User: The target is the ribosomal processing cysteine protease Prp from Spirochaetota: MIQIRIQTKRNEFVLEVEGHAGLGKKGEDILCASVSGMVQMLELGLLALAGLSEKNIEKKDGFLKLHCFFNQESDVLLKTFILSAKVLERQNPEKIKVFQIEKTVKQ

The starting binder is a nanobody: EVQLVESGGGLVQPGGSLRLSCVGSGRKLIYYSVGWYRQAPGQEPEFLARISVVGTANYADSVKGRFTISRDLAKSTVYLQMDYLKPEDTAVYYCNAKKKGQKKDAWGQGTQVTVSS

Computed backbone of the complex, before any changes:
Amino acid sequence: MIQIRIQTKRNEFVLEVEGHAGLGKKGEDILCASVSGMVQMLELGLLALAGLSEKNIEKKDGFLKLHCFFNQESDVLLKTFILSAKVLERQNPEKIKVFQIEKTVKQ
Amino acid sequence: EVQLVESGGGLVQPGGSLRLSCVGSGRKLIYYSVGWYRQAPGQEPEFLARISVVGTANYADSVKGRFTISRDLAKSTVYLQMDYLKPEDTAVYYCNAKKKGQKKDAWGQGTQVTVSS
């Protein structure tokens, strides 16, 4: 199962993606290839256009984690990714799960 | 930090051509807008050309039509093709890389171009 987690905290978000073919090389699953392409597009957009630093990315087989500040560019990129991920979740409810979590902020 | 190294400078006859290269390392140059500048002794630095992350180029009027900036995303390299070179093009040429979220541009150490008979 592909798991996509978005956590919002103040002016930041954390994205975690697990179980997608781009990191896990899952063979013939066309859905894994689709998610891997979406993740790569988001990562490149955040890095090149939205000020994400490479130091805030963790990658390994079947796992990607990044944390990014909200700005105009990153907000649009994240929303576009979530919309696309939710479409895939609706079409493939046994294979993809999207979790959105808002964390409590201490002042 | 991205590290930049220019190459391709040298001595060339008036009317000749050179291709300069700017190679990025330490970070992937694909995330950066890259520009070329030059400075002759006793002169202010001069902007020549810049290429955006998506490949859109813009040029200073002084070099439009003679210089062409391009990038090879696979090689982490940006090029400046310089045609119809004139003695006035003699300078040290620098590449510059900019990225959203960074306060300081990255600069190379420069490559000498000399246009002389």
């Amino acid at each position: 199962m592909i798991q996509i987690r978005i956590q919002t905290k103040r002016n930041e978000f954390v994205l975690e993606v697990e179980g997608h073919a781009g990191l896990g090389k899952k063979g013939e699953d066309i859905l894994c290839a689709s998610v891997s392409g979406m993740v790569q597009m988001l990562e490149l957009g955040l890095l090149a256009l939205a000020g994400l630093s490479e130091k805030n990315i963790e990658k390994k087989d079947g796992f990607l984690k990044l944390h990014c500040f909200f700005n105009q560019e990153s907000d649009v990129l994240l929303k576009t990714f979530i919309l696309s991920a939710k479409v895939l979740e609706r079409q493939n409810p046994e294979k993809i799960k999207v979790f959105q979590i808002e964390k409590t902020v201490k002042q | 930090e991205v590290q930049l190294v220019e190459s391709g400078g040298g001595l060339v006859q008036p009317g000749g051509s050179l291709r300069l290269s700017c190679v990025g390392s330490g970070r992937k140059l694909i995330y950066y807008s890259v520009g070329w500048y030059r400075q002759a002794p006793g002169q202010e630095p001069e902007f020549l050309a810049r290429i955006s992350v998506v490949g859109t180029a813009n040029y200073a009027d002084s070099v439009k039509g003679r210089f062409t900036i391009s990038r090879d995303l696979a090689k982490s390299t940006v090029y400046l093709q310089m045609d119809y070179l004139k003695p006035e093009d003699t300078a040290v040429y620098y590449c510059n890389a900019k990225k959203k979220g960074q306060k300081k541009d990255a600069w190379g150490q420069g490559t000498q171009v000399t246009v002389s008979s």

Where do they meet?

Expert: The site centres on target residues Leu44 to Glu54, a stretch of helix and loop, plus nearby Glu73. In the binder's CDR1 loop, Arg27 rests against target Glu54, and Tyr31 against target Leu44, Leu47, Ala48 and Glu54. In CDR3, Lys99 hydrogen-bonds to the target backbone at Leu47 and Leu52, while Lys100 lies along target Ala50 and Gly51 and forms a salt bridge with Glu73.

Numbering is sequential along each chain, not an antibody scheme. All structures and binding changes here are computed, not measured. Each step starts from the best design so far, the baseline.

User: How does binding shift, if at all, with K100R?

Expert: It is predicted to stay about level, so Lys100 remains. Arginine preserves the positive charge, the salt bridge to target Glu73 and the contacts with Ala50 and Gly51.

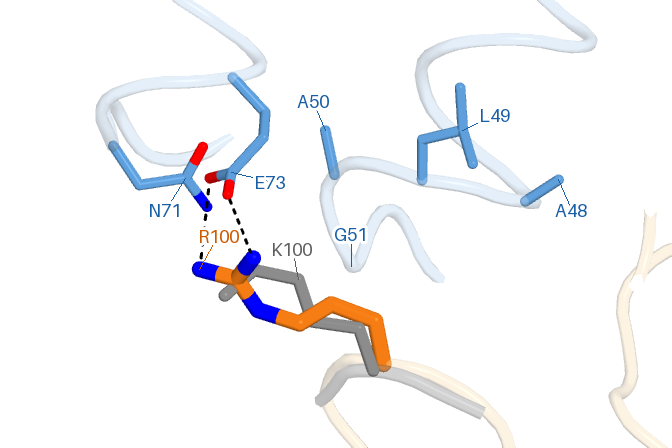
K100R, with the old side chain gray, the new one orange and target residues, including Ala50, Gly51 and Glu73, blue. In every panel, a dashed line is a polar contact in that particular model; only those that persist from model to model count as bonds in the text.

User: Can I order R27T without worrying about losing binding?

Expert: Yes, predicted binding improves, and Thr27 joins the baseline. Where arginine only leaned on target Glu54, threonine hydrogen-bonds to it. A short hydroxyl side chain may be easier to hold in place than a long, flexible one.

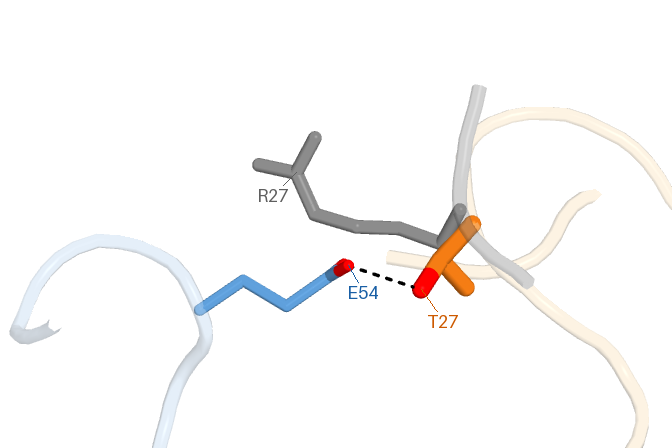
R27T beside target Glu54.

User: Would K100W bind less well than the baseline?

Expert: Yes, far less well in the prediction. No reliable binding arrangement emerges, but a bulky, neutral tryptophan cannot replace lysine's salt bridge to target Glu73, a likely cause.

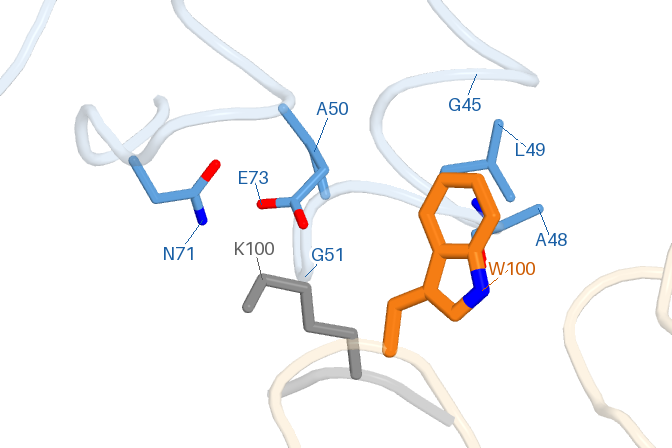
K100W overlaid on the earlier pose, near target Ala50, Gly51 and Glu73.

User: Should Y31F go into affinity maturation?

Expert: No, it is expected to weaken binding. Phenylalanine still meets target Leu47, Ala48 and Glu54 but loses Leu44, suggesting that tyrosine's hydroxyl provides useful reach along the helix.

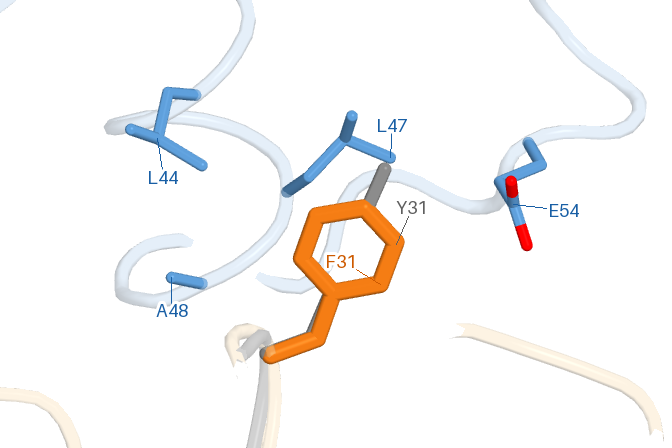
Y31F among target Leu44, Leu47, Ala48 and Glu54.

User: Is V54L/N58T a weaker or stronger partner?

Expert: Stronger, as modelled, and both swaps carry forward. Neither CDR2 position touches the target consistently before or after, so contacts don't explain the gain, and neither swap can be credited alone.

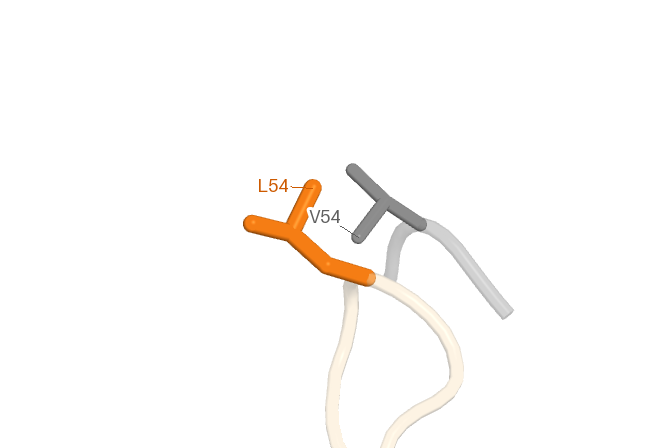
V54L, with no target residue close enough to draw.

User: Imagine the baseline with only K100L changed. How would affinity compare?

Expert: Predicted affinity is far lower, and the binder has no dependable placement. Leucine offers hydrocarbon, as lysine's stem does, but no charge to pair with target Glu73.

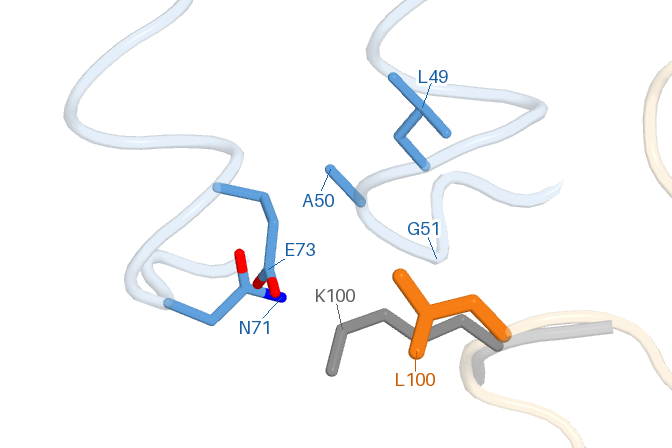
K100L overlaid on the earlier pose, near target Ala50, Gly51 and Glu73.

User: How does binding shift with Y31W?

Expert: Sharply downward, by the prediction. The complex is too uncertain to assign contacts, but the larger ring system may not fit where tyrosine lies against target Leu44, Leu47 and Ala48.

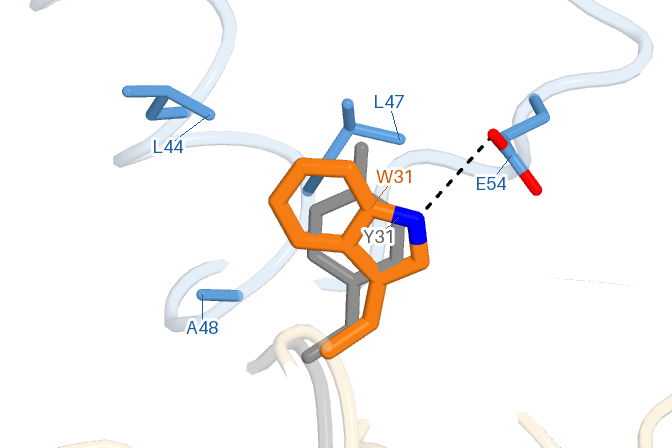
Y31W among target Leu44, Leu47, Ala48 and Glu54.

User: Can I safely order Y31S/K100R?

Expert: No, computed binding drops steeply, with no trustworthy pose. K100R was tolerated on the starting design, so suspicion falls on serine, probably too small to cover tyrosine's patch of target helix, though this step doesn't isolate it.

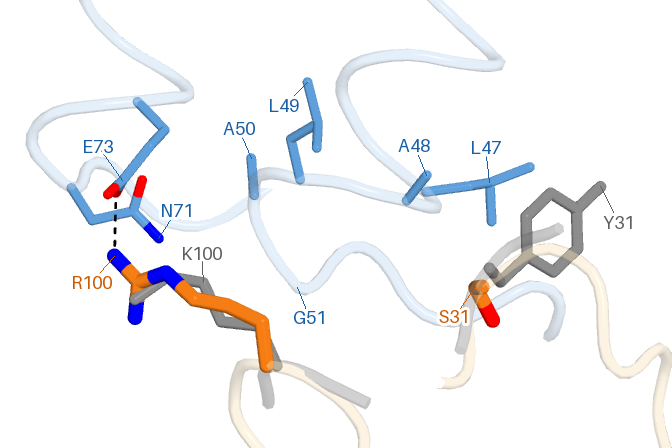
Y31S/K100R with target residues including Leu47, Ala48 and Glu73.

User: Would K104P bind less well?

Expert: No, about as well in the model, and the baseline stands. Neither lysine nor proline at this CDR3 position makes lasting contact with the target.

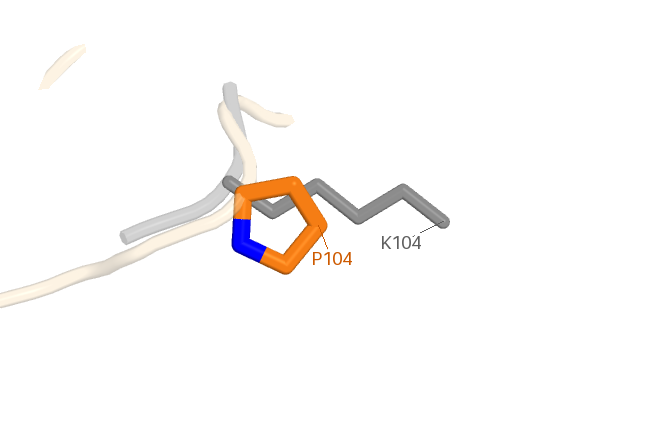
K104P, with no target residue in drawing range.

User: Does Y31Q/K100P belong in the maturation round?

Expert: No, it is predicted to undermine binding badly, leaving the pose unresolved. It removes both the ring against the target helix and the charge facing target Glu73, and proline may also distort CDR3. These effects can't be separated.

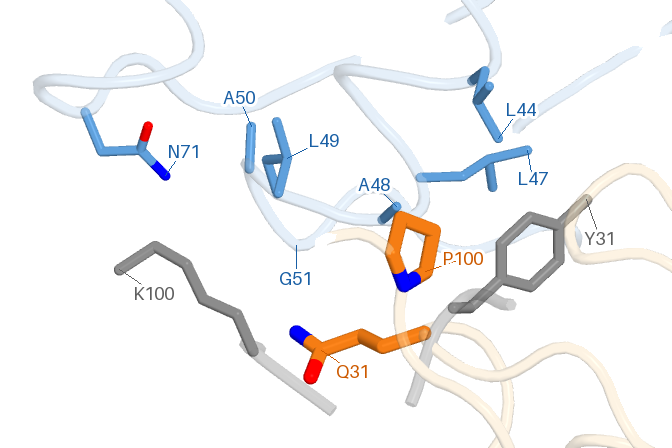
Y31Q/K100P with target residues including Leu44, Leu47, Ala50 and Gly51.

User: Does V53Q make a weaker or stronger partner?

Expert: A stronger one, the prediction suggests, so Gln53 enters the baseline. This CDR2 valine only grazed target Ala48 and Leu49. Glutamine's longer, polar side chain hydrogen-bonds to the Ala48 backbone, plausibly adding an anchor. Meanwhile, binder Lys100 gains contact with target Asn71, and binder Ile30 loses contact with target Leu44.

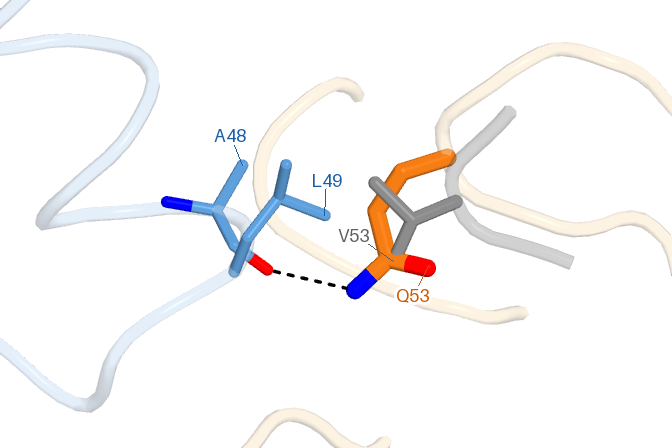
V53Q beside target Ala48 and Leu49.

User: Suppose this baseline carries K100L. How does affinity compare?

Expert: Computed affinity is much lower. The binder sits differently, and Leu100 keeps none of lysine's contacts with target Ala50, Gly51, Asn71 and Glu73. Binder Gln53 apparently cannot compensate.

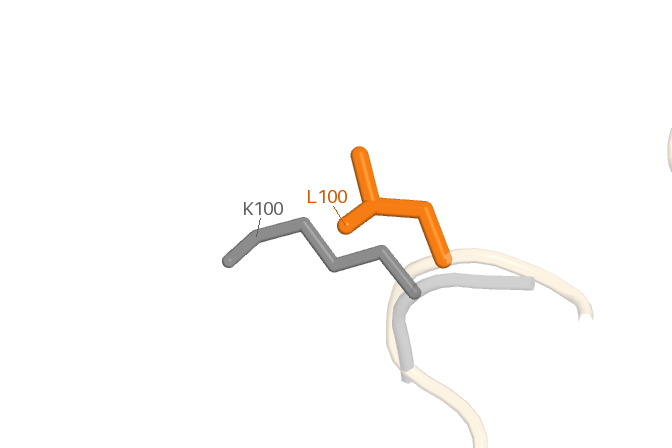
K100L with the old binder overlaid on the new pose and no target residue close enough to draw.

User: Does binding shift with K104P on this baseline?

Expert: Not appreciably, as predicted here, so Lys104 stays. Again, neither side chain steadily engages the target.

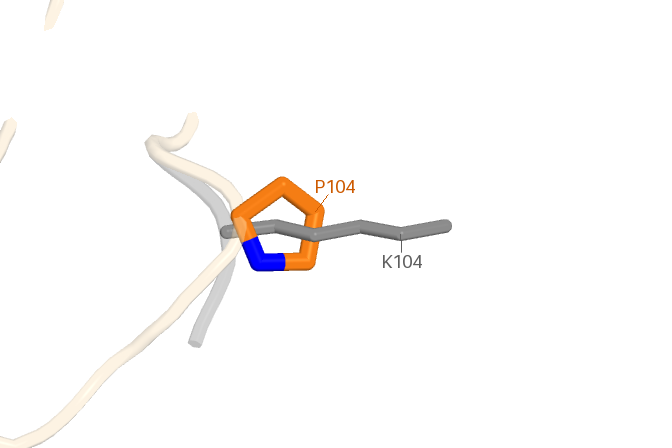
K104P, with no target residue near enough to show.

User: Can I order D105E without losing binding?

Expert: Yes, binding is expected to hold steady, though the swap isn't carried forward. It lengthens an acidic CDR3 side chain that has no consistent target contact in either form.

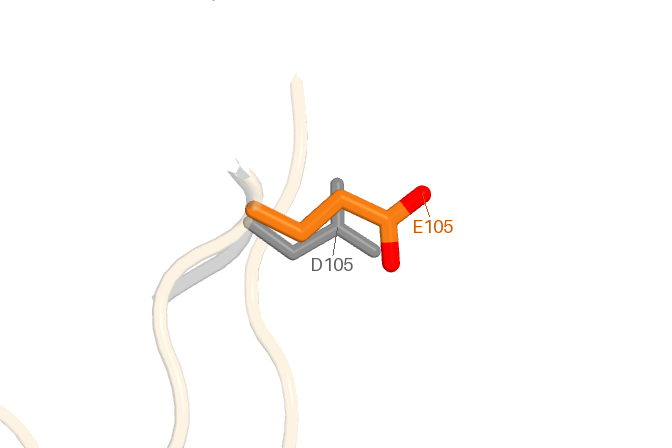
D105E, with no target residue in drawing range.

User: Would K100H bind less well than the baseline?

Expert: Yes, modelled binding is far weaker. Histidine keeps target Ala50 and Gly51 and adds Leu49, but loses Asn71 and the Glu73 salt bridge. As histidine is shorter and mostly neutral, this suggests that packing cannot substitute for a charge with reach.

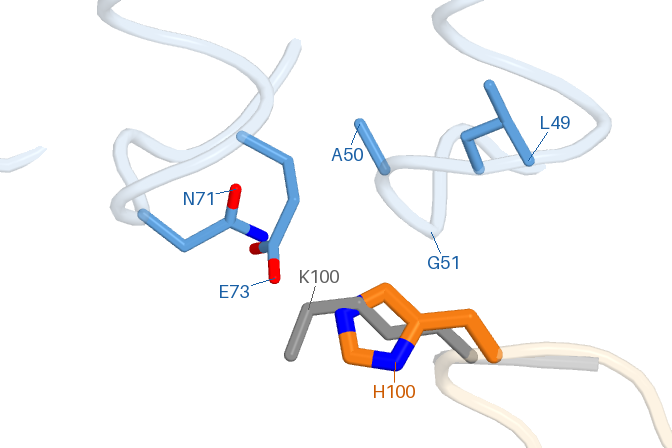
K100H near target Leu49, Ala50, Gly51, Asn71 and Glu73.

User: Should Y31K/G101L go into maturation?

Expert: No, predicted binding suffers greatly, and no convincing complex forms. Lysine puts a charge where the ring met a largely nonpolar target surface. Leucine adds bulk where CDR3's Gly101 just brushed target Gly51. Either could be responsible.

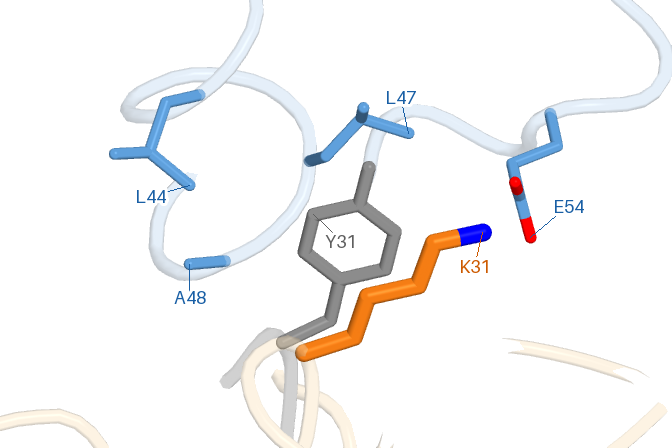
Y31K overlaid on the earlier pose, among target Leu44, Leu47, Ala48 and Glu54.

User: Is Y31E/G101K a weaker or stronger partner?

Expert: Much weaker, by the prediction, with no reliable placement. Glutamate gives up the ring's packing and may repel target Glu54, while replacing glycine may restrict the binder's CDR3 backbone.

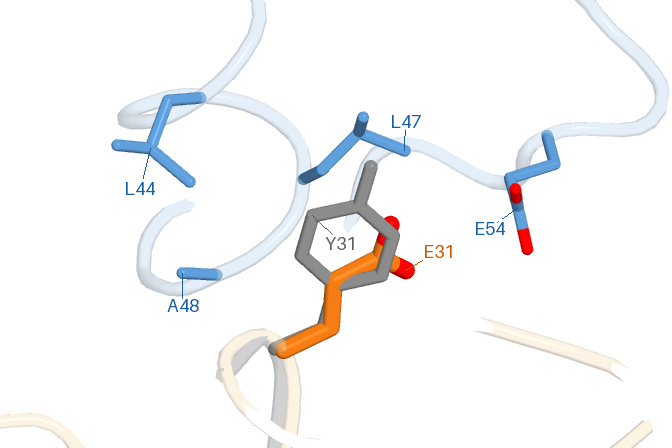
Y31E overlaid on the earlier pose, among target Leu44, Leu47, Ala48 and Glu54.

User: Imagine T27R/K99R as the only difference. How would affinity compare?

Expert: It is predicted to be lower. Both arginines form salt bridges with target Glu54, and binder Arg99 retains the backbone bonds to target Leu47 and Leu52, but Thr27's hydrogen bond is gone. Reversing the earlier R27T gain may account for the drop; the effect of K99R alone is unknown.

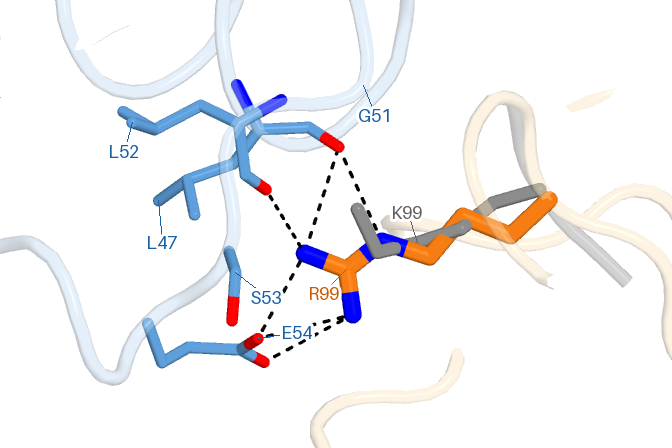
K99R near target Leu47, Leu52 and Glu54.

User: How does binding shift with Y31L/G101R?

Expert: Far downward, as computed. Binder Leu31 touches target Leu47 and Ala48 but misses Leu44 and Glu54. Binder Arg101, replacing a glycine that skimmed target Gly51, meets target Ala50 and Asn71 and pairs with Glu73. However, binder Lys100 loses its packing against target Ala50, Gly51 and Asn71, so arginine may be displacing its neighbour. Either swap could contribute.

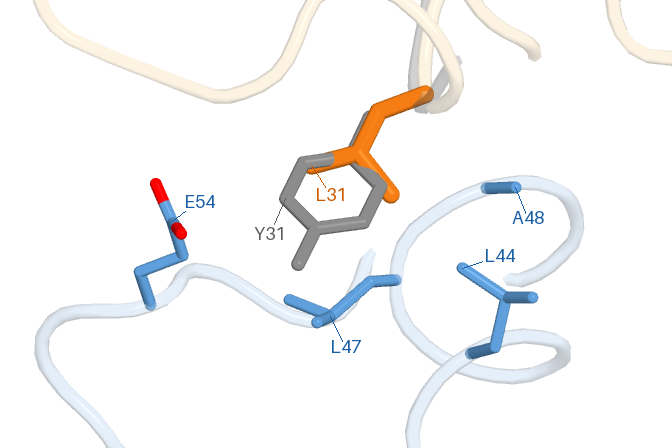
Y31L among target Leu44, Leu47, Ala48 and Glu54.

User: Which design comes out best overall?

Expert: R27T/V53Q/V54L/N58T, which is predicted to bind far better than the start, with moderate confidence in its interface. Its sequence is: EVQLVESGGGLVQPGGSLRLSCVGSGTKLIYYSVGWYRQAPGQEPEFLARISQLGTATYADSVKGRFTISRDLAKSTVYLQMDYLKPEDTAVYYCNAKKKGQKKDAWGQGTQVTVSS

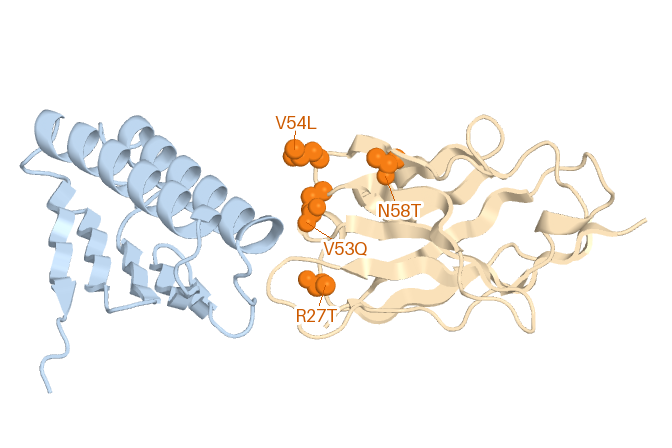
The whole final complex, target pale blue and binder pale orange, with side chains that differ from the start as orange spheres.

User: What does this target want from a binder?

Expert: The predictions favor tyrosine at binder position 31, spanning target Leu44, Leu47, Ala48 and Glu54, and a long, positive side chain at 100, lysine or arginine, reaching target Glu73. Around these they favor hydrogen bonds: binder Thr27 to target Glu54, binder Gln53 to the target's Ala48 backbone, and binder Lys99 to its Leu47 and Leu52 backbone. Binder Leu54 and Thr58 help as a pair, for reasons the contacts don't show.

They argue against neutral residues at 100 and against replacing Tyr31, even with another aromatic. Keeping binder Gly101 is prudent, although it only changes alongside Tyr31. Extra salt bridges are no sure gain in predicted binding when existing contacts are lost with them.